User: What is the target?

Model: It is a SnoaL-like domain-containing protein from saccharomyceta, possibly just one domain of it. Nothing here is measured experimentally: structures and binding effects alike are computed predictions.

User: The target sequence is: MSSIEEQNKAMVAEYFEHYWGKANLDIVDKLCSDDFVINYSMQGPWKGKEAAKSMLSEFKEAFPNISFRAYQHPLIAEGPYVVGRWIGGGNPNTGKEMYFSDTTIFTLRDGKIVDETGEEGALTALQQLGLVQGPNPGKEVRYQLE
The starting design, a 91-residue minibinder, is: LRKVREIEYEMKGGSLFILFLKVAALLPGADISPASMTVTDNDDDDDDDAVTTVVVLDARLDDGSRERIVIIRRESRDRTRTRARIRFYDR

Structure prediction before any mutation:
């Protein structure tokens, strides 16, 4: 029998693949609680399943070709918490590639994901978009993407 | 300044990041720089739109022309309602 931590990691992996990877919003109904919250520092809290679905729809409307994938490390679980590292990016309609990483903590309770709270690389994302002035060392220095 | 276009959005979460992505997509190739940001907390006692964020950006387009962009975001105090406008001005 798998430990609860292994089950929690498998659930977060399935969630990430379908929600962030494939924009399959129905995964929220399958895996998330009714009181599910997504909270990232630049995006504010999105409370409830319908708000969570709207968040991704709004994001994909603004950045249609963005892709997200696991980055650097396997999932780490302790008790009800799962931590992941992710990278998102692509070529938005600005004509330049951009990438940003994040670290996200998922909370699981009663076999459901109840919270997704993360910190994204907001400064570097805004610098790559040209909306904040500052050093721009290039993507090959920042993220070792090959 | 002459306003040349305006776009309005209703948003569930009021993300400034999404609004910045929308501005960048509407001005492909432009050299965008920040000008100012103001956040005003409404001091009325009512529960109307309680927080207004105004972001001003400057853009130099590929043809050398310049625009000023004003993002106006209004969100309710409980963050259940957000409305945003993006206004573009010739300079």
């Amino acid at each position: 029998m798998s430990s609860i931590e292994e089950q929690n990691k498998a659930m977060v992996a399935e969630y990430f693949e379908h929600y962030w990877g494939k924009a399959n919003l129905d995964i929220v109904d399958k895996l998330c609680s009714d009181d599910f919250v997504i909270n990232y520092s630049m995006q504010g809290p999105w409370k409830g399943k319908e708000a969570a679905k709207s968040m991704l729809s709004e994001f994909k409307e603004a950045f249609p070709n963005i892709s997200f994938r696991a980055y650097q490390h396997p999932l780490i679980a302790e008790g009800p918490y799962v931590v992941g590292r992710w990278i998102g990016g692509g070529n938005p309609n600005t004509g330049k590639e951009m990438y940003f990483s994040d670290t996200t903590i998922f909370t699981l309770r009663d076999g459901k994901i109840v919270d997704e709270t993360g910190e994204e690389g907001a400064l570097t994302a805004l610098q790559q978009l040209g909306l904040v002035q500052g050093p721009n060392p290039g993507k090959e220095v920042r993220y070792q993407l090959e | 300044l002459r306003k040349v276009r305006e776009i309005e959005y209703e948003m569930k979460g009021g993300s400034l990041f999404i609004l910045f992505l929308k501005v960048a997509a509407l001005l492909p190739g432009a050299d965008i720089s920040p000008a100012s940001m103001t956040v005003t907390d409404n001091d009325d006692d009512d529960d109307d739109d309680a927080v207004t964020t105004v972001v001003v950006l400057d853009a130099r387009l590929d043809d050398g022309s310049r625009e000023r962009i004003v993002i106006i975001r209004r969100e309710s105090r409980d963050r259940t309602r957000t409305r945003a406008r993006i206004r573009f001005y010739d300079r």
Where does it sit?

Model: Its first helix lies against the target's hydrophobic Met42, Phe59, Phe63, Phe100, Leu126 and Leu129, with Glu58 and Glu61 alongside. The preceding binder loop meets target Gln43 and Trp46, and binder strands reach target Leu131.

User: Is K12S/P28Q/P34H beneficial, detrimental or neutral?

Model: Neutral, by prediction, so the starting design stays. Binder Ser12, like the lysine, rests on target Trp46 and hydrogen-bonds to Glu58. Binder position 28 remains peripheral, while His34 gives up the proline's contact with target Leu131. Binder Phe17 gains a backbone hydrogen bond to target Met42, so gains and losses may cancel.

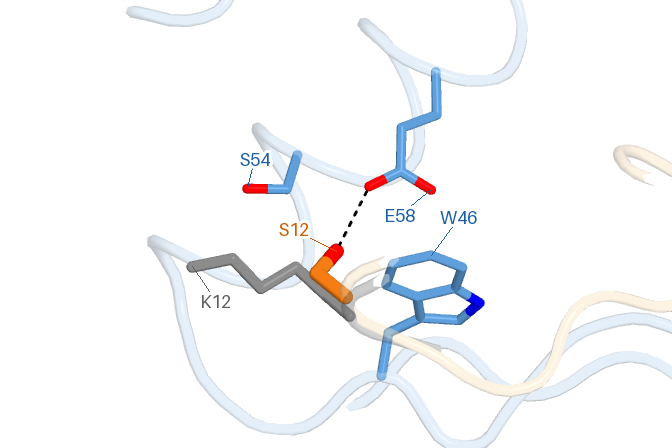
K12S near target Trp46, Ser54 and Glu58, with the old side chain gray, the new one orange and target residues blue. Throughout, dashed lines are the polar contacts of just the one model drawn; some don't hold up in repeat predictions, and the text doesn't count them.

User: Is E67R bad news for binding?

Model: No, it is predicted to be good news, and it becomes the best design so far. Neither side chain at this binder strand position steadily touches the target. A backbone hydrogen bond appears between binder Gly14 and target Gly44, but the contacts don't show how the charge reversal helps.

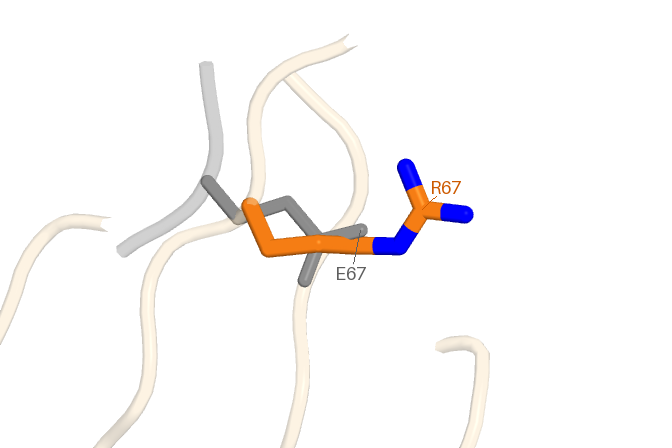
E67R, with no target residue close enough to draw.

User: How does I18T compare with the best design so far?

Model: It probably underperforms and is dropped. Ile18, on the binder helix, lies against target Gln43, Glu58 and Phe59; with threonine, no reliable pose emerges. A smaller, polar side chain presumably covers the phenylalanine less well.

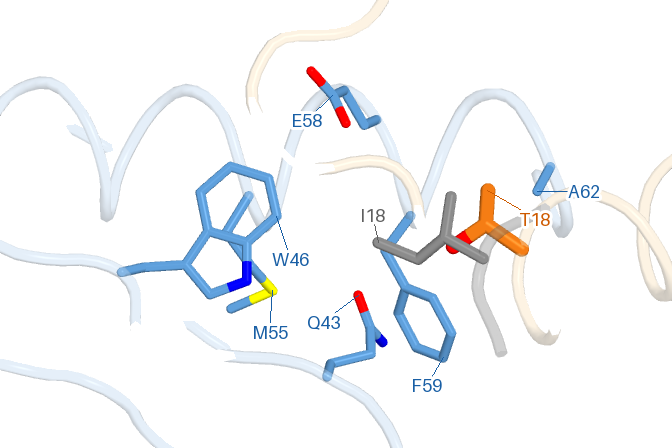
I18T near target Gln43, Trp46, Glu58 and Phe59.

User: Does R5E/K12A/R79G enhance binding?

Model: No, predicted binding is about unaltered, so it isn't kept. Binder position 5 makes no steady contact either way. Binder Ala12 retains target Trp46 and Ala51 but loses Ser54, Gly79 only grazes target Pro45, and the Gly14 hydrogen bond disappears. These contacts seem dispensable here.

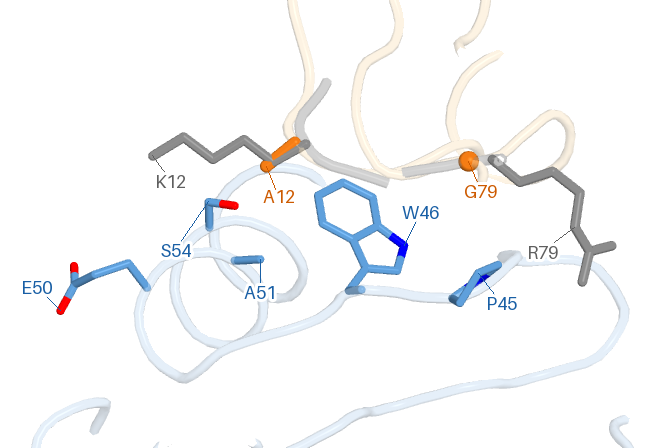
K12A and R79G near target Pro45, Trp46, Ala51 and Ser54.

User: Any binding penalty from E10M?

Model: Yes, a predicted penalty, and it is discarded. Glu10, on the binder's first strand, only brushes target Glu58, yet methionine leaves the binder's placement uncertain. So faint a contact doesn't explain the result.

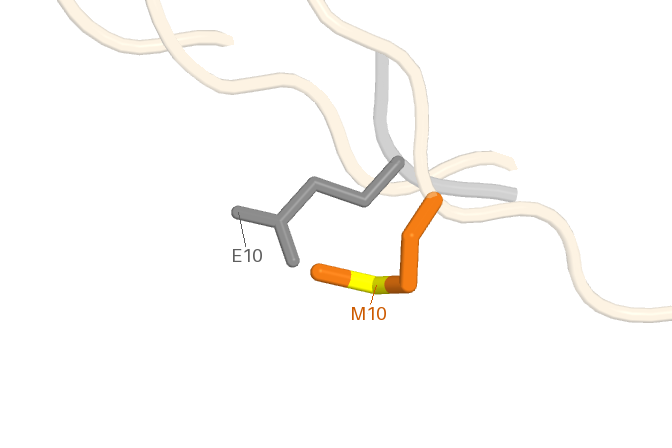
E10M, with no target residue within drawing range.

User: If I introduce E10M/K22S/I32V, what happens to binding?

Model: Predicted binding falls sharply, without a dependable pose, so the variant is dropped. Binder Lys22 forms salt bridges with target Glu58 and Glu61 and touches Ala62, while Ile32 skims target Leu129, Gly130 and Leu131. Serine cannot form those bridges, which may explain why this fares worse than E10M alone, though I32V could contribute.

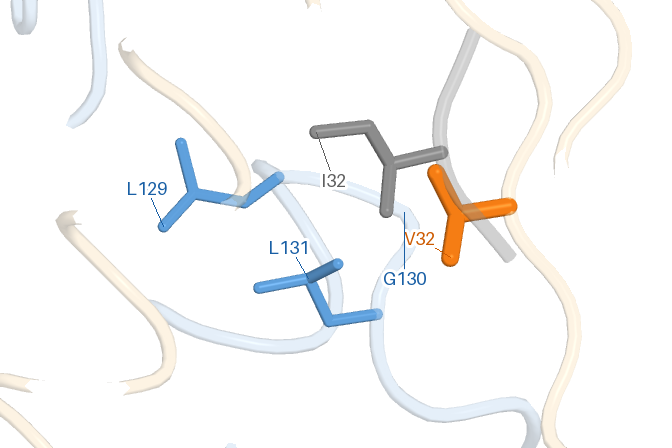
I32V near target Leu129, Gly130 and Leu131.

User: Which label fits I32L/P34M/R79E: beneficial, detrimental or neutral?

Model: Beneficial, in the prediction, and all three join E67R in the best design so far. Binder Leu32 settles against target Leu131, which isoleucine only skimmed, while Met34 touches it less than proline did. Binder Glu79 keeps target Pro45 and adds a salt bridge to Lys47, which also hydrogen-bonds to binder Asp78's backbone. Better packing and charge pairing are both plausible causes, but neither is isolated.

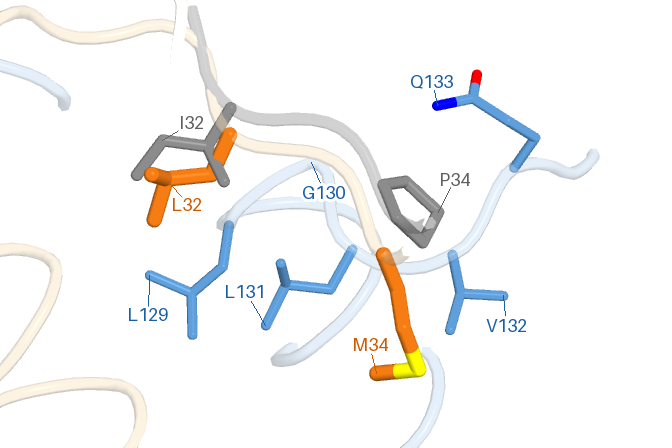
I32L and P34M near target Leu129, Gly130 and Leu131.

User: Would K12A/G14P/A24I be bad news?

Model: Neither good nor bad, as modelled, so nothing is adopted. Binder Pro14 rests on target Gly44 and Pro45, which glycine only brushed, and Ile24 reaches target Leu129 where alanine met Thr94. However, binder Ala12 and Met11 both lose target Trp46, perhaps offsetting those gains.

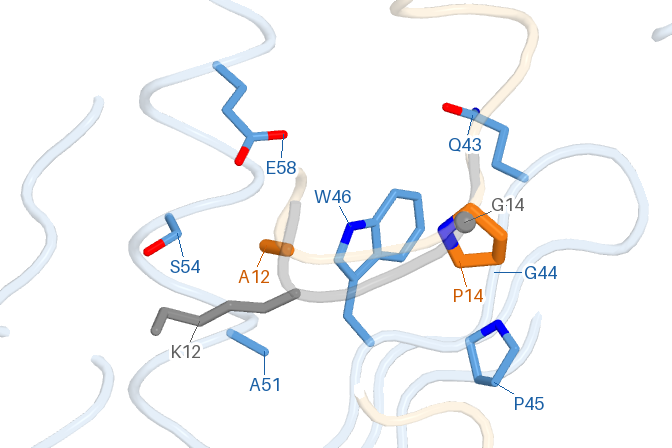
K12A and G14P near target Gly44, Pro45, Trp46 and Ala51.

User: Evaluate G29N/M34A/T80Q against the best design so far.

Model: It probably underperforms by a wide margin, with no trustworthy pose, and is rejected. Binder Gly29 makes a backbone hydrogen bond with target Thr94, Met34 grazes target Leu131, and Thr80 has no steady partner. Replacing the flexible glycine might disturb its loop, but the cause is unresolved.

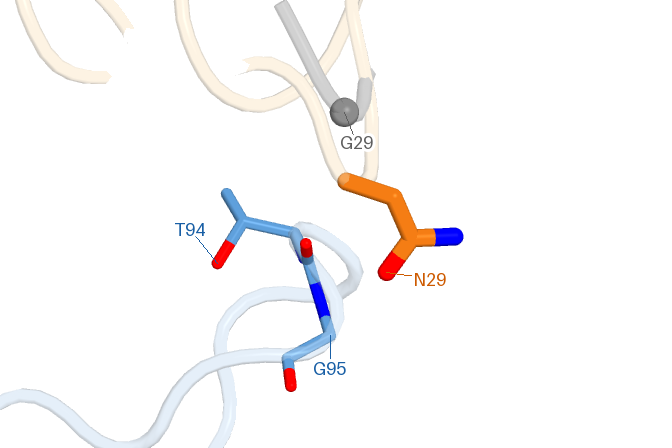
G29N near target Thr94 and Gly95.

User: Is binding enhanced by F20R/L32F/E79M?

Model: No, predicted binding is reduced, so it isn't kept. Binder Phe20 lies on target Leu126 and Leu131, whereas arginine retains only Leu126. Binder Met79 loses the salt bridge to target Lys47. Binder Phe32 keeps target Leu131 and adds a backbone hydrogen bond to Gly130, apparently too little to offset a charge among leucines and a lost ion pair.

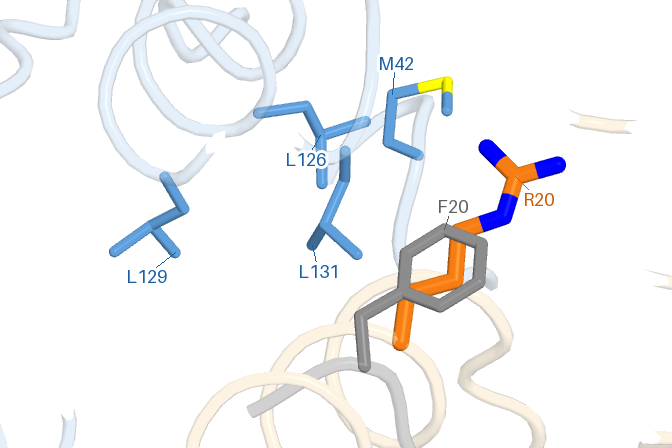
F20R near target Met42, Leu126, Leu129 and Leu131.

User: Is there a penalty for K22I?

Model: Yes, a large predicted one, and the lysine stays. Binder Lys22 pairs with target Glu58 and Glu61; with isoleucine, the model finds no convincing pose. This lone substitution suggests that the acidic patch needs a positive partner.

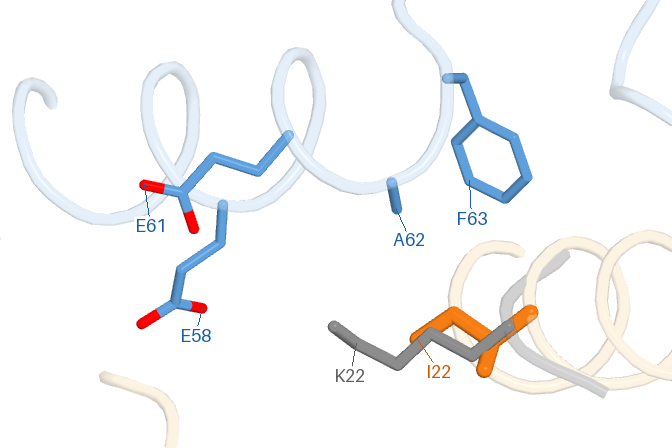
K22I near target Glu58, Glu61, Ala62 and Phe63.

User: Suppose I introduce F17L/K22T/D31P. What happens?

Model: Binding is expected to drop steeply, the pose becomes uncertain, and the variant is discarded. Binder Phe17 nestles among target Met42, Phe59, Met98, Phe100, Ala125 and Leu129, a pocket leucine may underfill. Binder Thr22 cannot pair with the glutamates, nor can Pro31 replace the aspartate's salt bridge to target Lys96. Losing Lys22 might suffice by itself.

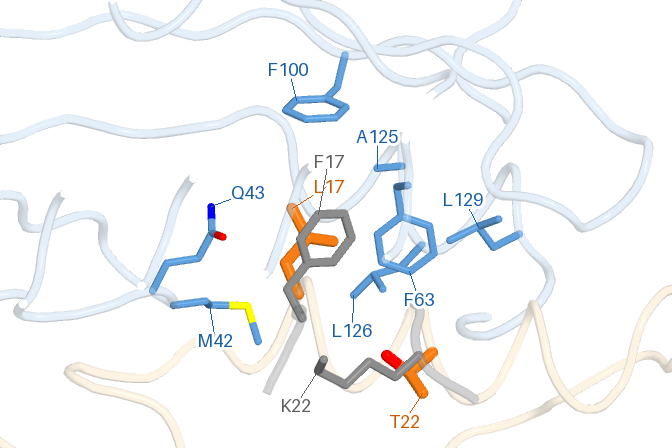
F17L and K22T near target Met42, Phe63, Phe100 and Leu129.

User: Choose a label for M34S: beneficial, detrimental or neutral.

Model: Neutral in the computation, so methionine stays. Binder Met34 only grazes target Leu131, while serine touches it and hydrogen-bonds to its backbone. This strand position apparently needs no large hydrophobic side chain.

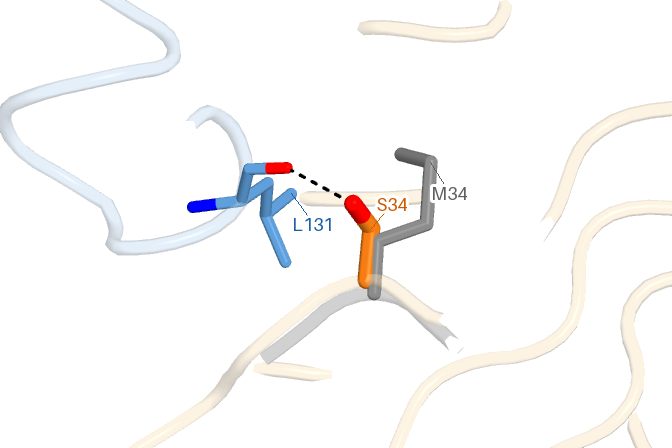
M34S beside target Leu131.

User: Is G14P/A24I/D45E bad news for the binder?

Model: No, the prediction is good news, and all three enter the best design so far. Binder Pro14 turns glycine's glancing contacts into packing against target Gly44, Pro45 and Trp46, and Ile24 trades target Thr94 for Asn93 and Leu129. Binder Ile18 also gains target Trp46, while position 45 still has no steady contact. G14P/A24I was neutral alongside K12A, so keeping Lys12 may matter, or D45E may help indirectly.

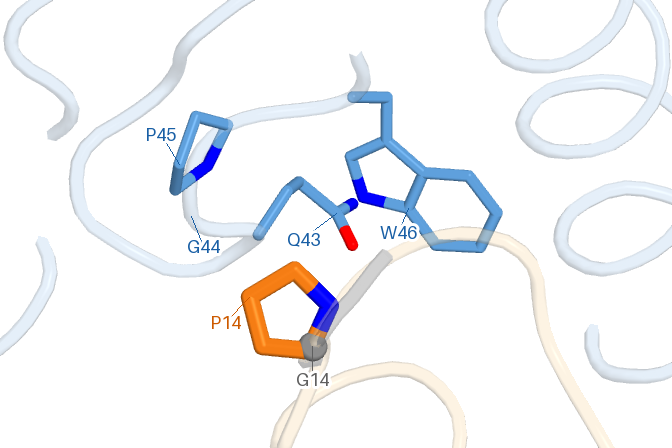
G14P near target Gln43, Gly44, Pro45 and Trp46.

User: How does P14V/L32I/E79R measure up to that design?

Model: It probably underperforms badly and is dropped. Binder Val14 only brushes target Trp46, losing the proline's snug fit, and binder Ser15 loses its backbone hydrogen bond to target Gln43. Binder Ile32 keeps target Leu131, but Arg79 swaps the salt bridge with target Lys47 for contact with Pro45. A looser loop and the lost charge pair could both contribute.

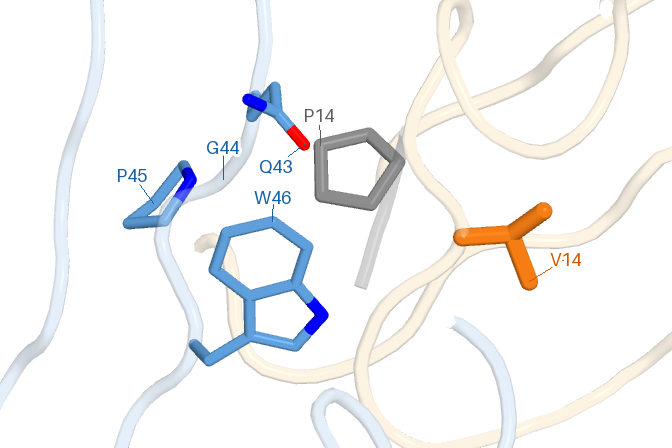
P14V near target Gln43, Gly44, Pro45 and Trp46.

User: Does G13T/L32F/L57N improve binding?

Model: No, modelled binding is greatly reduced, with no reliable pose, so it isn't adopted. Binder Gly13 skims target Pro45 and Trp46, while Leu32 rests on target Leu131 and Leu57 grazes it. Phe32 was accommodated in an earlier pose, so crowding from Thr13 or a fold weakened by polar Asn57 may be likelier causes.

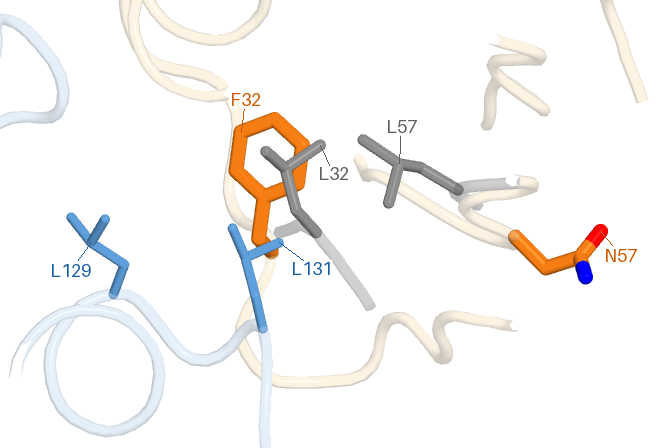
L32F and L57N near target Leu129 and Leu131.

User: Does E10P/K12E/L32E carry a binding penalty?

Model: Yes, a heavy predicted penalty and an uncertain placement, so it is rejected. Binder Glu10 brushes target Glu58, Lys12 lies on target Trp46 and Ala51, and Leu32 covers target Leu131. Proline could disrupt the strand, Glu12 brings negative charge near target Glu50, and Glu32 suits a leucine partner poorly. Their effects cannot be separated.

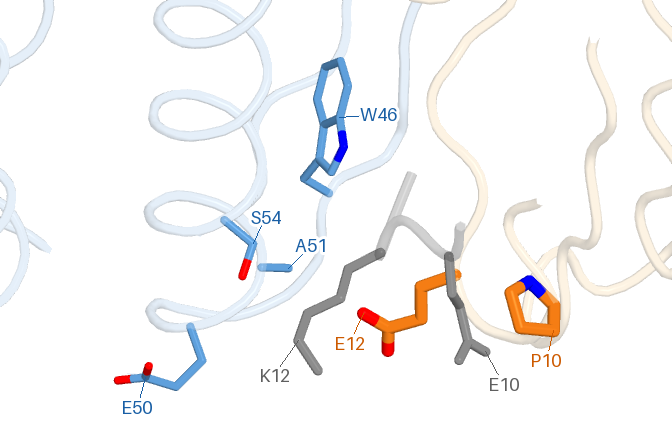
K12E and E10P near target Trp46, Glu50, Ala51 and Ser54.

User: What happens to binding if I make G29D?

Model: Predicted binding stays put, and glycine is retained. By now binder Gly29 only brushes target Asn93, without its earlier hydrogen bond, and aspartate makes no steady contact. There seems little to lose, and glycine is evidently not essential in this design.

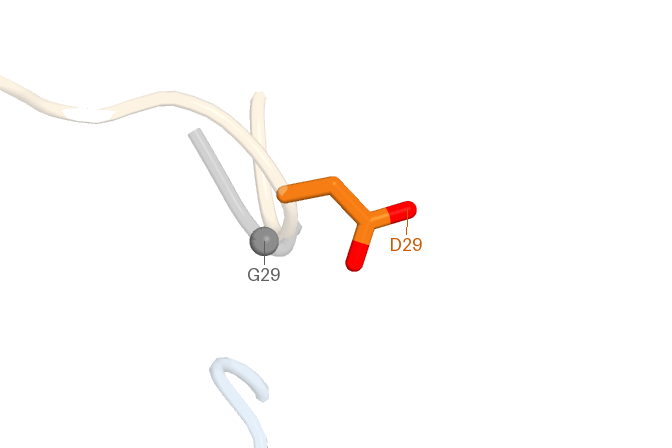
G29D, with no target residue near enough to show.

User: Would you call L21V/L32Y/M34F beneficial, detrimental or neutral?

Model: Strongly detrimental, by prediction, with no dependable pose, so it is discarded. Binder Leu21 sits against target Phe59, Ala62 and Phe63, where valine has less reach and suits a helix less well. Binder Leu32 and Met34 both contact target Leu131, which two aromatic rings might crowd. Either explanation is possible.

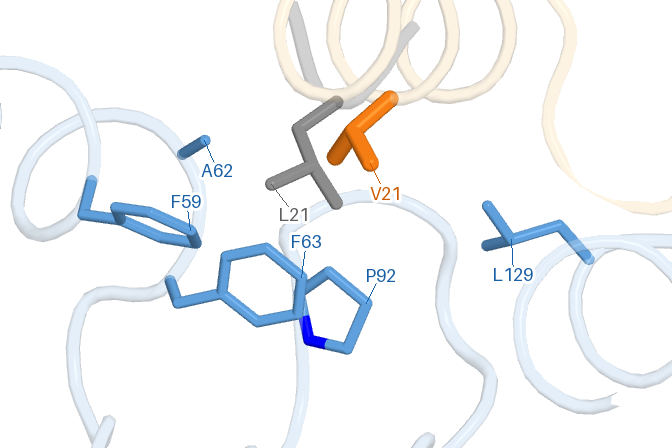
L21V near target Phe59, Ala62, Phe63 and Leu129.

User: Which design is best overall?

Model: The one carrying G14P/A24I/I32L/P34M/D45E/E67R/R79E. It is predicted to bind far better than the start, with a confidently modelled interface.

Its sequence is: LRKVREIEYEMKGPSLFILFLKVIALLPGADLSMASMTVTDNDDEDDDDAVTTVVVLDARLDDGSRRRIVIIRRESRDETRTRARIRFYDR

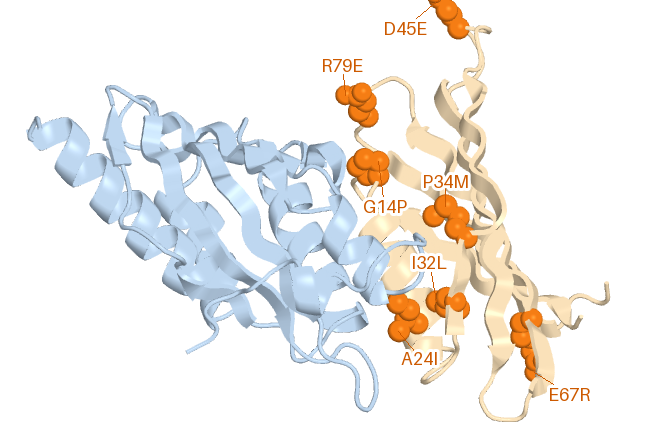
The final complex, with the target pale blue, the binder pale orange and side chains that differ from the start as orange spheres.

User: What does this target want from a binder?

Model: The predictions favor a hydrophobic helix face: binder Phe17 among target Met42, Phe59 and Phe100, Ile18 against Trp46 and Phe59, Phe20 on Leu126 and Leu131, Leu21 against Phe59 and Phe63, and Ile24 on Leu129. Binder Pro14 fits along target Gly44 to Trp46, Ser15 hydrogen-bonds to target Gln43, and Leu32 covers target Leu131. At the edges, they favor complementary charges, with binder Lys22 facing target Glu58 and Glu79 facing Lys47. Binder Arg67 also helps, for unclear reasons, while positions 29 and 34 tolerate some change.

The clearest things to avoid, each supported by a single substitution, are removing the charge at binder position 22, making position 18 small and polar, and putting methionine at position 10. Combined variants suggest, less firmly, avoiding smaller side chains at binder positions 17 and 21 and charges against the target's leucines.